# Mutating a two-helix minibinder against FlgB

The binder covered a long, mostly helical face of FlgB, a flagellar basal body rod protein from an unclassified Candidatus Melainabacteria. Two stretches of the target formed this face, mixing hydrophobic side chains with polar and charged ones. The 68-residue minibinder lay against it as two helices joined by a loop.

Target sequence: MFNTEGFQTLKGLTDALMQRQELLSNNLANIETKNYVRQDIDFSRVLSGLQNKLVPQDEGNESILSTARYRDYSGQMTLESEMSKLYDNHLRYTLMVKSISHHFEHMKKALEVRAS

Starting binder: DEDEELLEILERMAENIEKQGKLLRDFIGKKKSPPNGKHLSPEDQIEVKQMLSDWNEAVREFREFLSQ

All structures here were predicted, and every binding verdict was computed from them rather than measured. Each mutant was compared with the parent, meaning the best design up to that point.

## The middle of the two helices

For Gln20 to Lys together with Arg25 to Lys, both in binder helix 1, predicted binding was higher. Position 20 had no consistent target contact in either form, and Lys25 lay against target Met83 and Tyr87 just as the arginine had. Binder Glu18 newly reached target Thr94, but the contacts offered no clear explanation, and neither mutation could be credited alone. This mutant became the parent.

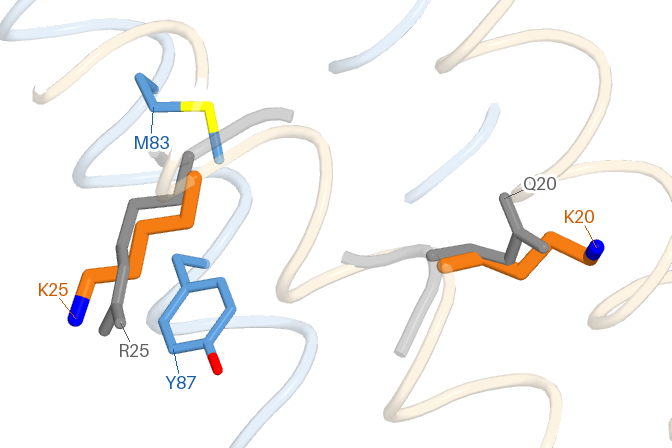
Arg25 to Lys and Gln20 to Lys with target Met83 and Tyr87, showing old side chains in gray, new ones in orange and target residues in blue. Throughout, dashed lines are the polar contacts of just the one model drawn; some don't hold up in repeat predictions, and the text doesn't count them.

With Trp55 to Phe and Arg60 to Lys made in helix 2, binding was expected to be far poorer. In the parent, Trp55 sat against target Gln21, Leu86 and His90, while Arg60 formed a salt bridge with target Glu22. The mutant could not be placed reliably on the target. Lysine kept the charge and phenylalanine offered a smaller ring, but this pairing could not separate their effects.

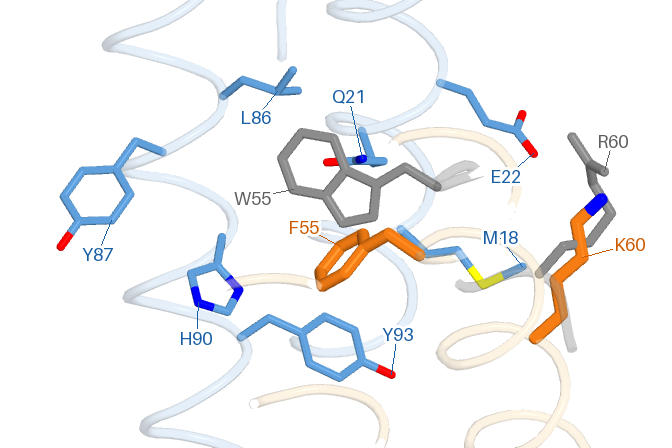
Trp55 to Phe and Arg60 to Lys, with target Gln21, Glu22, Leu86 and His90.

When introduced together, Glu11 to Asn in helix 1 and Val59 to Ala in helix 2 impaired predicted binding. Glu11 had made no lasting contact, and Asn11 only grazed target Ser101. Ala59 kept valine's contact with target Met18 and added contact and a backbone hydrogen bond with target Tyr93. However, binder Phe62 shifted from target Met18 toward Tyr93 and Ile100, and binder Arg63 lost target Gln19. The smaller residue may have unsettled its neighbours, though it was not tested alone.

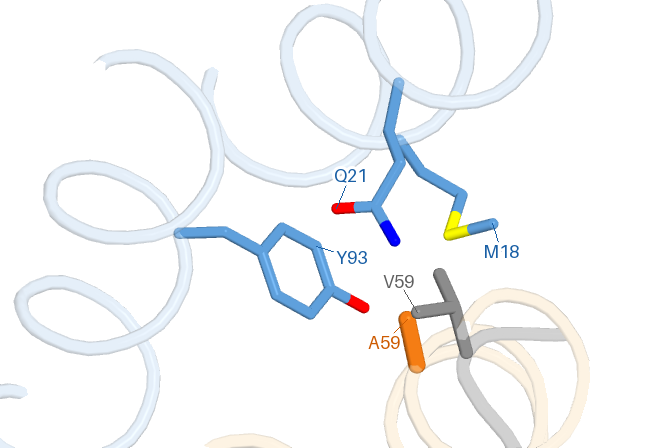
Val59 to Ala, with target Met18, Gln21 and Tyr93.

As far as modelled binding went, Leu24 to Tyr in helix 1 was severely detrimental. The leucine had rested against target Met83, and the mutant gave no trustworthy complex. A bulky ring with a polar hydroxyl probably did not fit this hydrophobic spot.

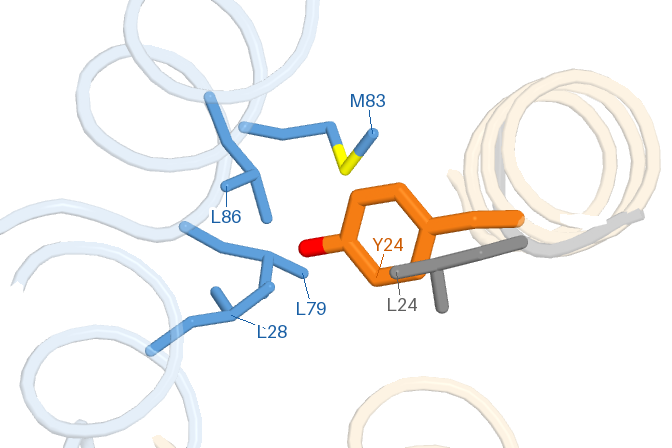
Leu24 to Tyr laid onto the parent's pose, with target Leu28, Leu79, Met83 and Leu86.

## Near the binder's termini

For Leu66 to Asp, near the end of helix 2, computed binding was lower. Leu66 had made a backbone hydrogen bond to target Lys11, which Asp66 merely brushed despite its complementary charge. Binder Leu6 and Leu7 also lost target Phe104. Replacing a hydrophobic, helix-friendly residue with aspartate may have loosened this end of the complex.

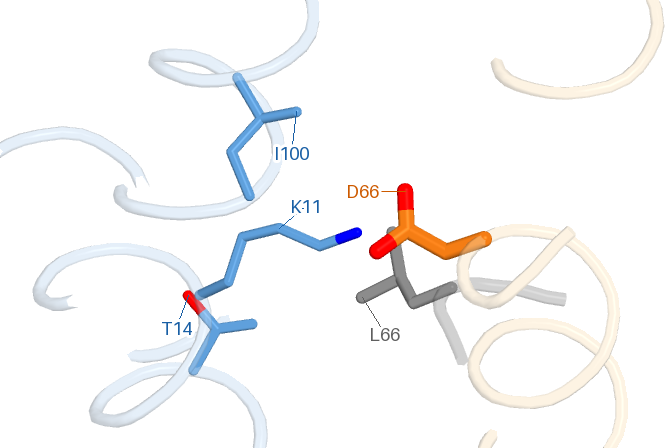
Leu66 to Asp, with target Lys11, Thr14 and Ile100.

If Leu7 was changed to Ile, early in helix 1, the models put binding at a comparable level. Both isomers touched target Phe104 and Glu105, and binder Leu10 replaced Leu6 against Phe104. The site seemed to accept either hydrophobic shape, and the parent was kept.

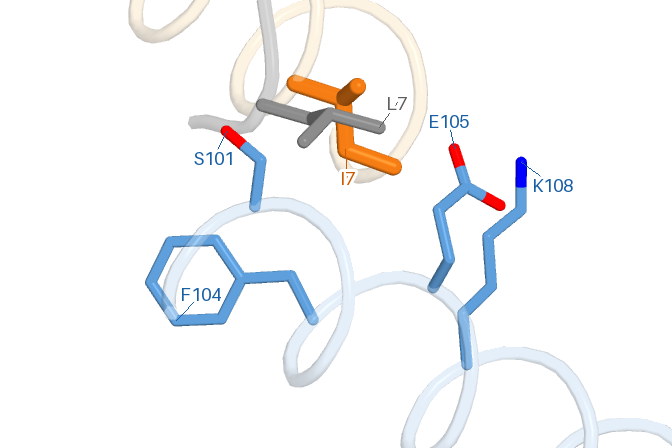
Leu7 to Ile, with target Ser101, Phe104, Glu105 and Lys108.

Introducing Leu7 to Glu along with Arg60 to Ile weakened predicted binding. Glu7 gave up target Phe104 and brought a negative charge close to target Glu105. Meanwhile, Ile60 could not maintain the salt bridge to target Glu22 and found no regular partner. Either the repulsion or the missing charge pair could have been responsible.

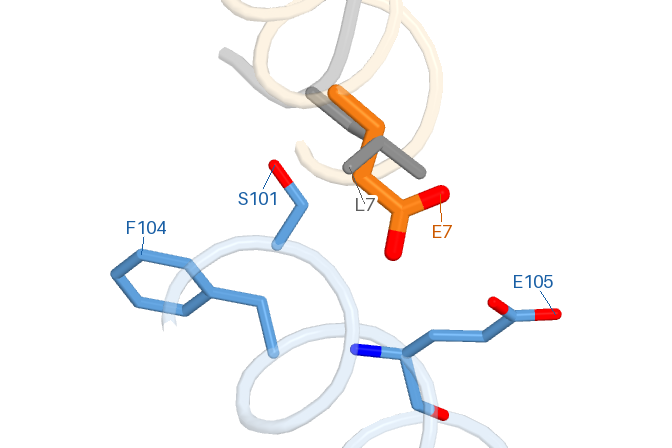
Leu7 to Glu, with target Ser101, Phe104 and Glu105.

## Around target Val97, His90 and Met18

In terms of predicted binding, Ala14 to Ile in helix 1 was beneficial. The alanine had scarcely reached target Val97, whereas isoleucine settled against it, probably filling spare room with hydrophobic surface. The mutant came out ahead despite losing the contact from binder Glu18 to target Thr94 and the hydrogen bond from binder Leu66 to target Lys11. It became the parent, retaining Lys20 and Lys25.

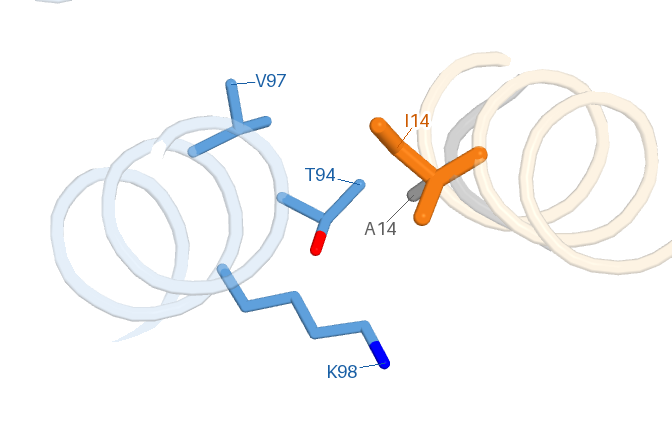
Ala14 to Ile, with target Thr94, Val97 and Lys98.

For Trp55 to Phe on its own, predicted binding was far lower. The tryptophan had spanned target Gln21, Leu86 and His90, and without it no dependable binding pose emerged. Aromatic character alone was apparently insufficient, and the broad indole ring seemed necessary to bridge the two target stretches. This mutation could also have accounted for the earlier result with Arg60 to Lys.

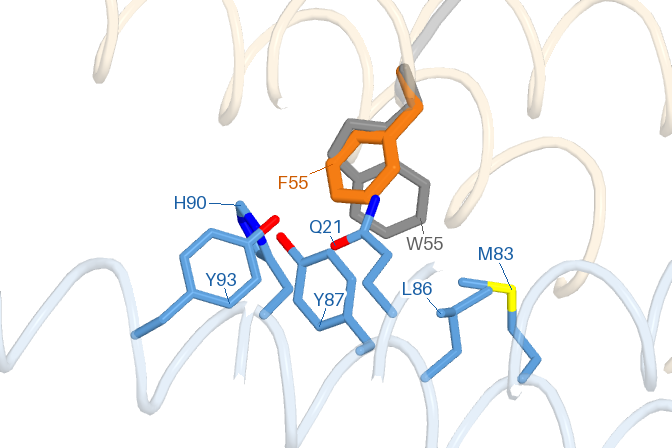
Trp55 to Phe laid onto the parent's pose, with target Gln21, Leu86, His90 and Tyr93.

When Val59 to Ala was combined with Phe62 to Tyr in helix 2, binding was expected to be much poorer. Ala59 again touched target Met18 and Tyr93, with a backbone hydrogen bond to the latter. Tyr62 stayed against target Val97 and hydrogen bonded to its backbone, but lost Met18, while binder Arg63 lost target Gln19. Both Ala59 mutants thus disturbed the same patch, suggesting that its packing mattered more than added hydrogen bonds. The tyrosine's share remained unknown.

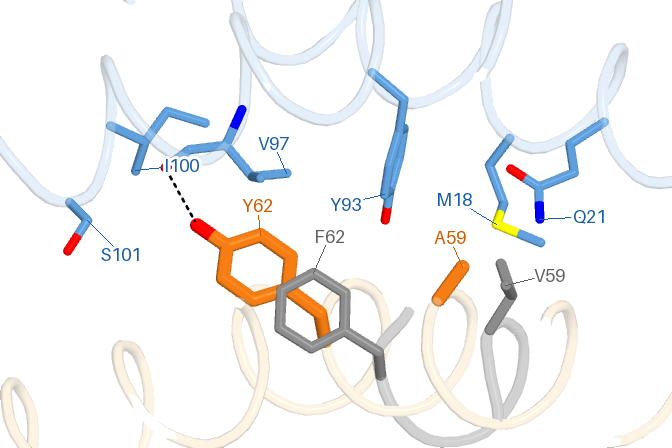
Phe62 to Tyr and Val59 to Ala, with target Met18, Tyr93 and Val97.

Introduced into helix 2, Arg63 to Glu sharply impaired modelled binding. Arginine had formed a salt bridge with target Asp15 and lain along Met18 and Gln19. Glutamate kept only the Met18 contact and sat close to Asp15, so an attraction probably became a repulsion.

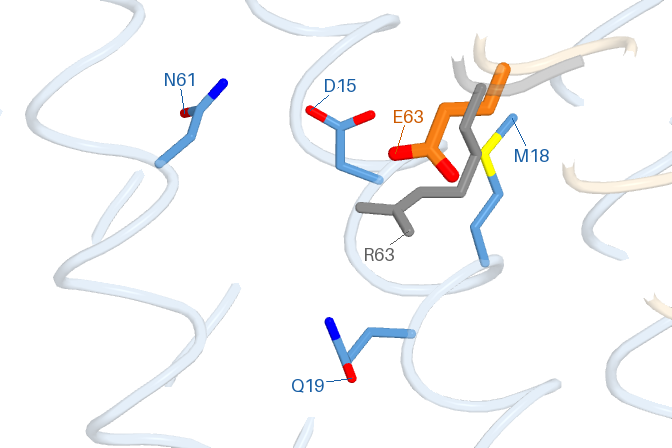
Arg63 to Glu, with target Asp15, Met18 and Gln19.

## Along helix 1

As far as computed binding went, Asp3 to Leu was neutral. Aspartate had touched target Lys108, and leucine kept that contact while also reaching target Phe2. Extra hydrophobic contact at this possibly mobile helix tip appeared to be worth little, and the mutation was not carried forward.

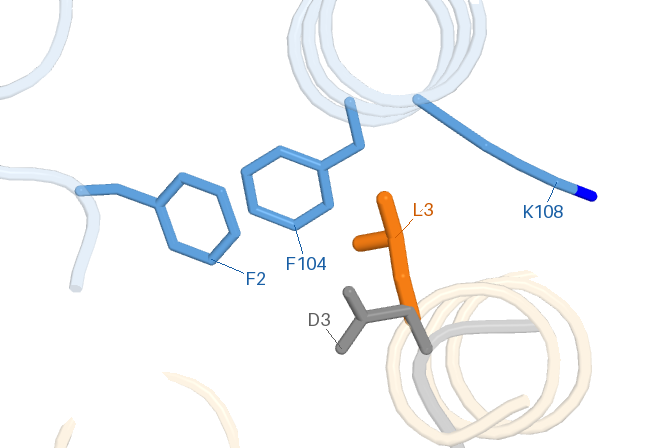
Asp3 to Leu, with target Phe2, Phe104 and Lys108.

For Leu7 to Ile, now in the Ile14 parent, predicted binding held steady. Here Leu7 lay against target Ser101 and Glu105, while Ile7 met target Phe104 instead, and binder Asp3 lost target Lys108. These shifts apparently mattered little, and leucine stayed.

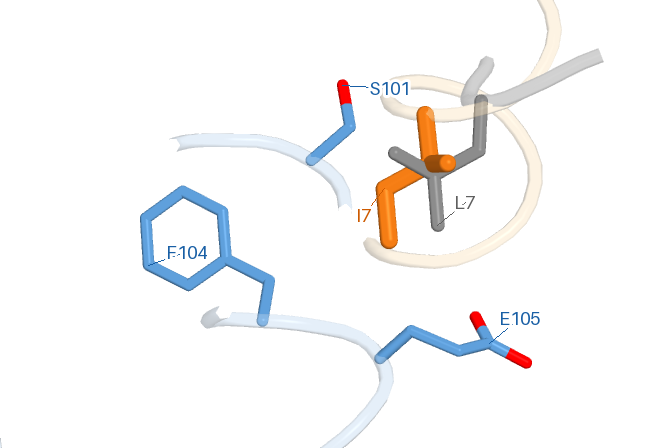
Leu7 to Ile, with target Ser101, Phe104 and Glu105.

If Leu7 to Ile was paired with Ile28 to Phe, later in helix 1, the prediction was for poorer binding. Ile7 again moved to target Phe104, and Phe28 kept isoleucine's partners, target Leu79 and Met83. Since Ile7 alone had been neutral, Phe28 was the likelier cause. Its ring may have fitted less well, although the contacts did not show why.

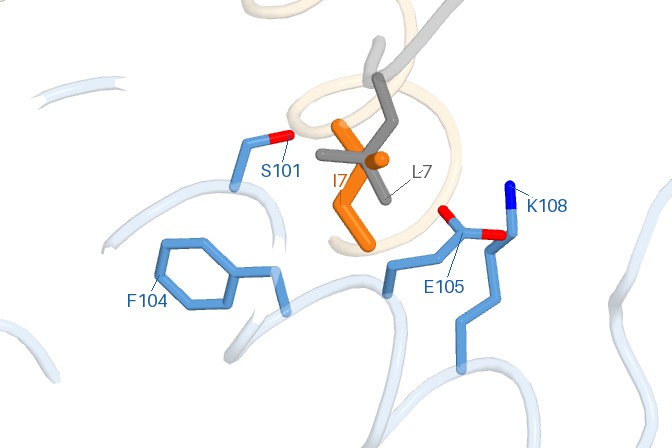
Leu7 to Ile, with target Ser101, Phe104, Glu105 and Lys108.

## Around target Gln21 and Met83

When introduced into helix 2, Asn56 to Arg greatly reduced predicted binding. Asparagine had hydrogen bonded to target Gln21 and Ser25. Arginine abandoned both for a salt bridge with target Glu22, which binder Arg60 then lost. Binder Leu52 also came away from target Leu28 and Ala29. The long side chain seemed to take over a neighbour's partner while disrupting a close fit.

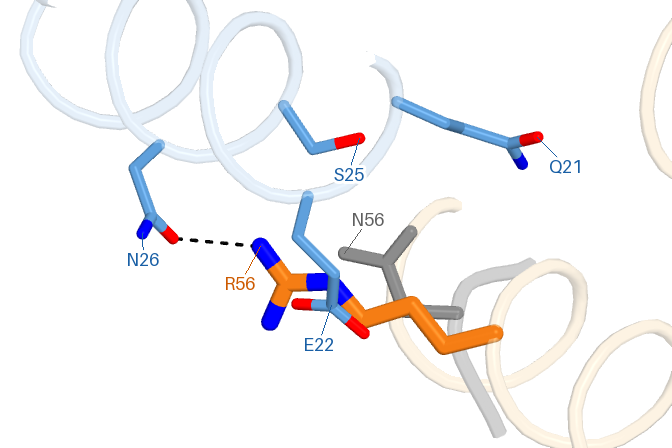
Asn56 to Arg, with target Gln21, Glu22 and Ser25.

For modelled binding, Ile28 to Phe together with Trp55 to Phe was strongly detrimental. In the parent, Ile28 met target Leu79 and Met83, and Trp55 met target Gln21, Leu86 and His90. As with every Phe55 mutant, the binder's placement was too uncertain to read new contacts. Losing the tryptophan was probably enough, leaving any added cost of Phe28 hidden.

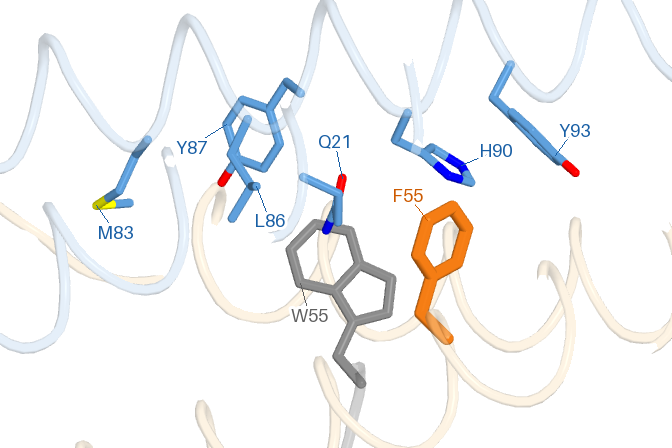
Trp55 to Phe, with target Gln21, Met83, Leu86 and His90.

## What this FlgB surface wanted

The best design carried Ala14 to Ile, Gln20 to Lys and Arg25 to Lys. Its interface was confidently modelled, and its predicted binding was far better than the starting binder's.

Final binder: DEDEELLEILERMIENIEKKGKLLKDFIGKKKSPPNGKHLSPEDQIEVKQMLSDWNEAVREFREFLSQ

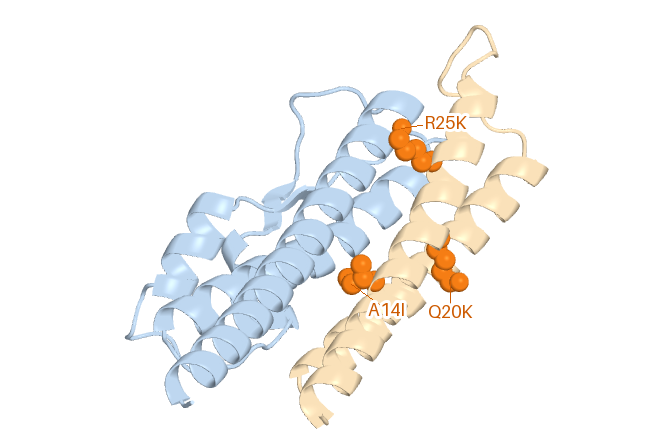
The final complex, with the target in pale blue, the binder in pale orange and the side chains at binder positions 14, 20 and 25 as orange spheres.

The predictions favored a hydrophobic centre with closely matched sizes: binder Trp55 across target Gln21, Leu86 and His90, Ile14 against target Val97, and aliphatic Leu24 and Ile28 against target Met83. They also favored short, polar Asn56 for hydrogen bonds to target Gln21 and Ser25, positive Arg63 opposite target Asp15, and leucine over aspartate at binder position 66.

Support for binder Val59 and Phe62 against target Met18, Arg60 opposite target Glu22, and Lys20 and Lys25 came only from combined mutations. Binder position 3 tolerated aspartate or leucine, and position 7 leucine or isoleucine.

The models argued against shrinking the binder's Trp55, putting rings at position 24 and probably 28, placing a long arginine at 56, or setting an acid opposite target Asp15 and possibly Glu105. A new hydrogen bond or salt bridge brought no predicted gain in mutants that also disturbed the surrounding fit.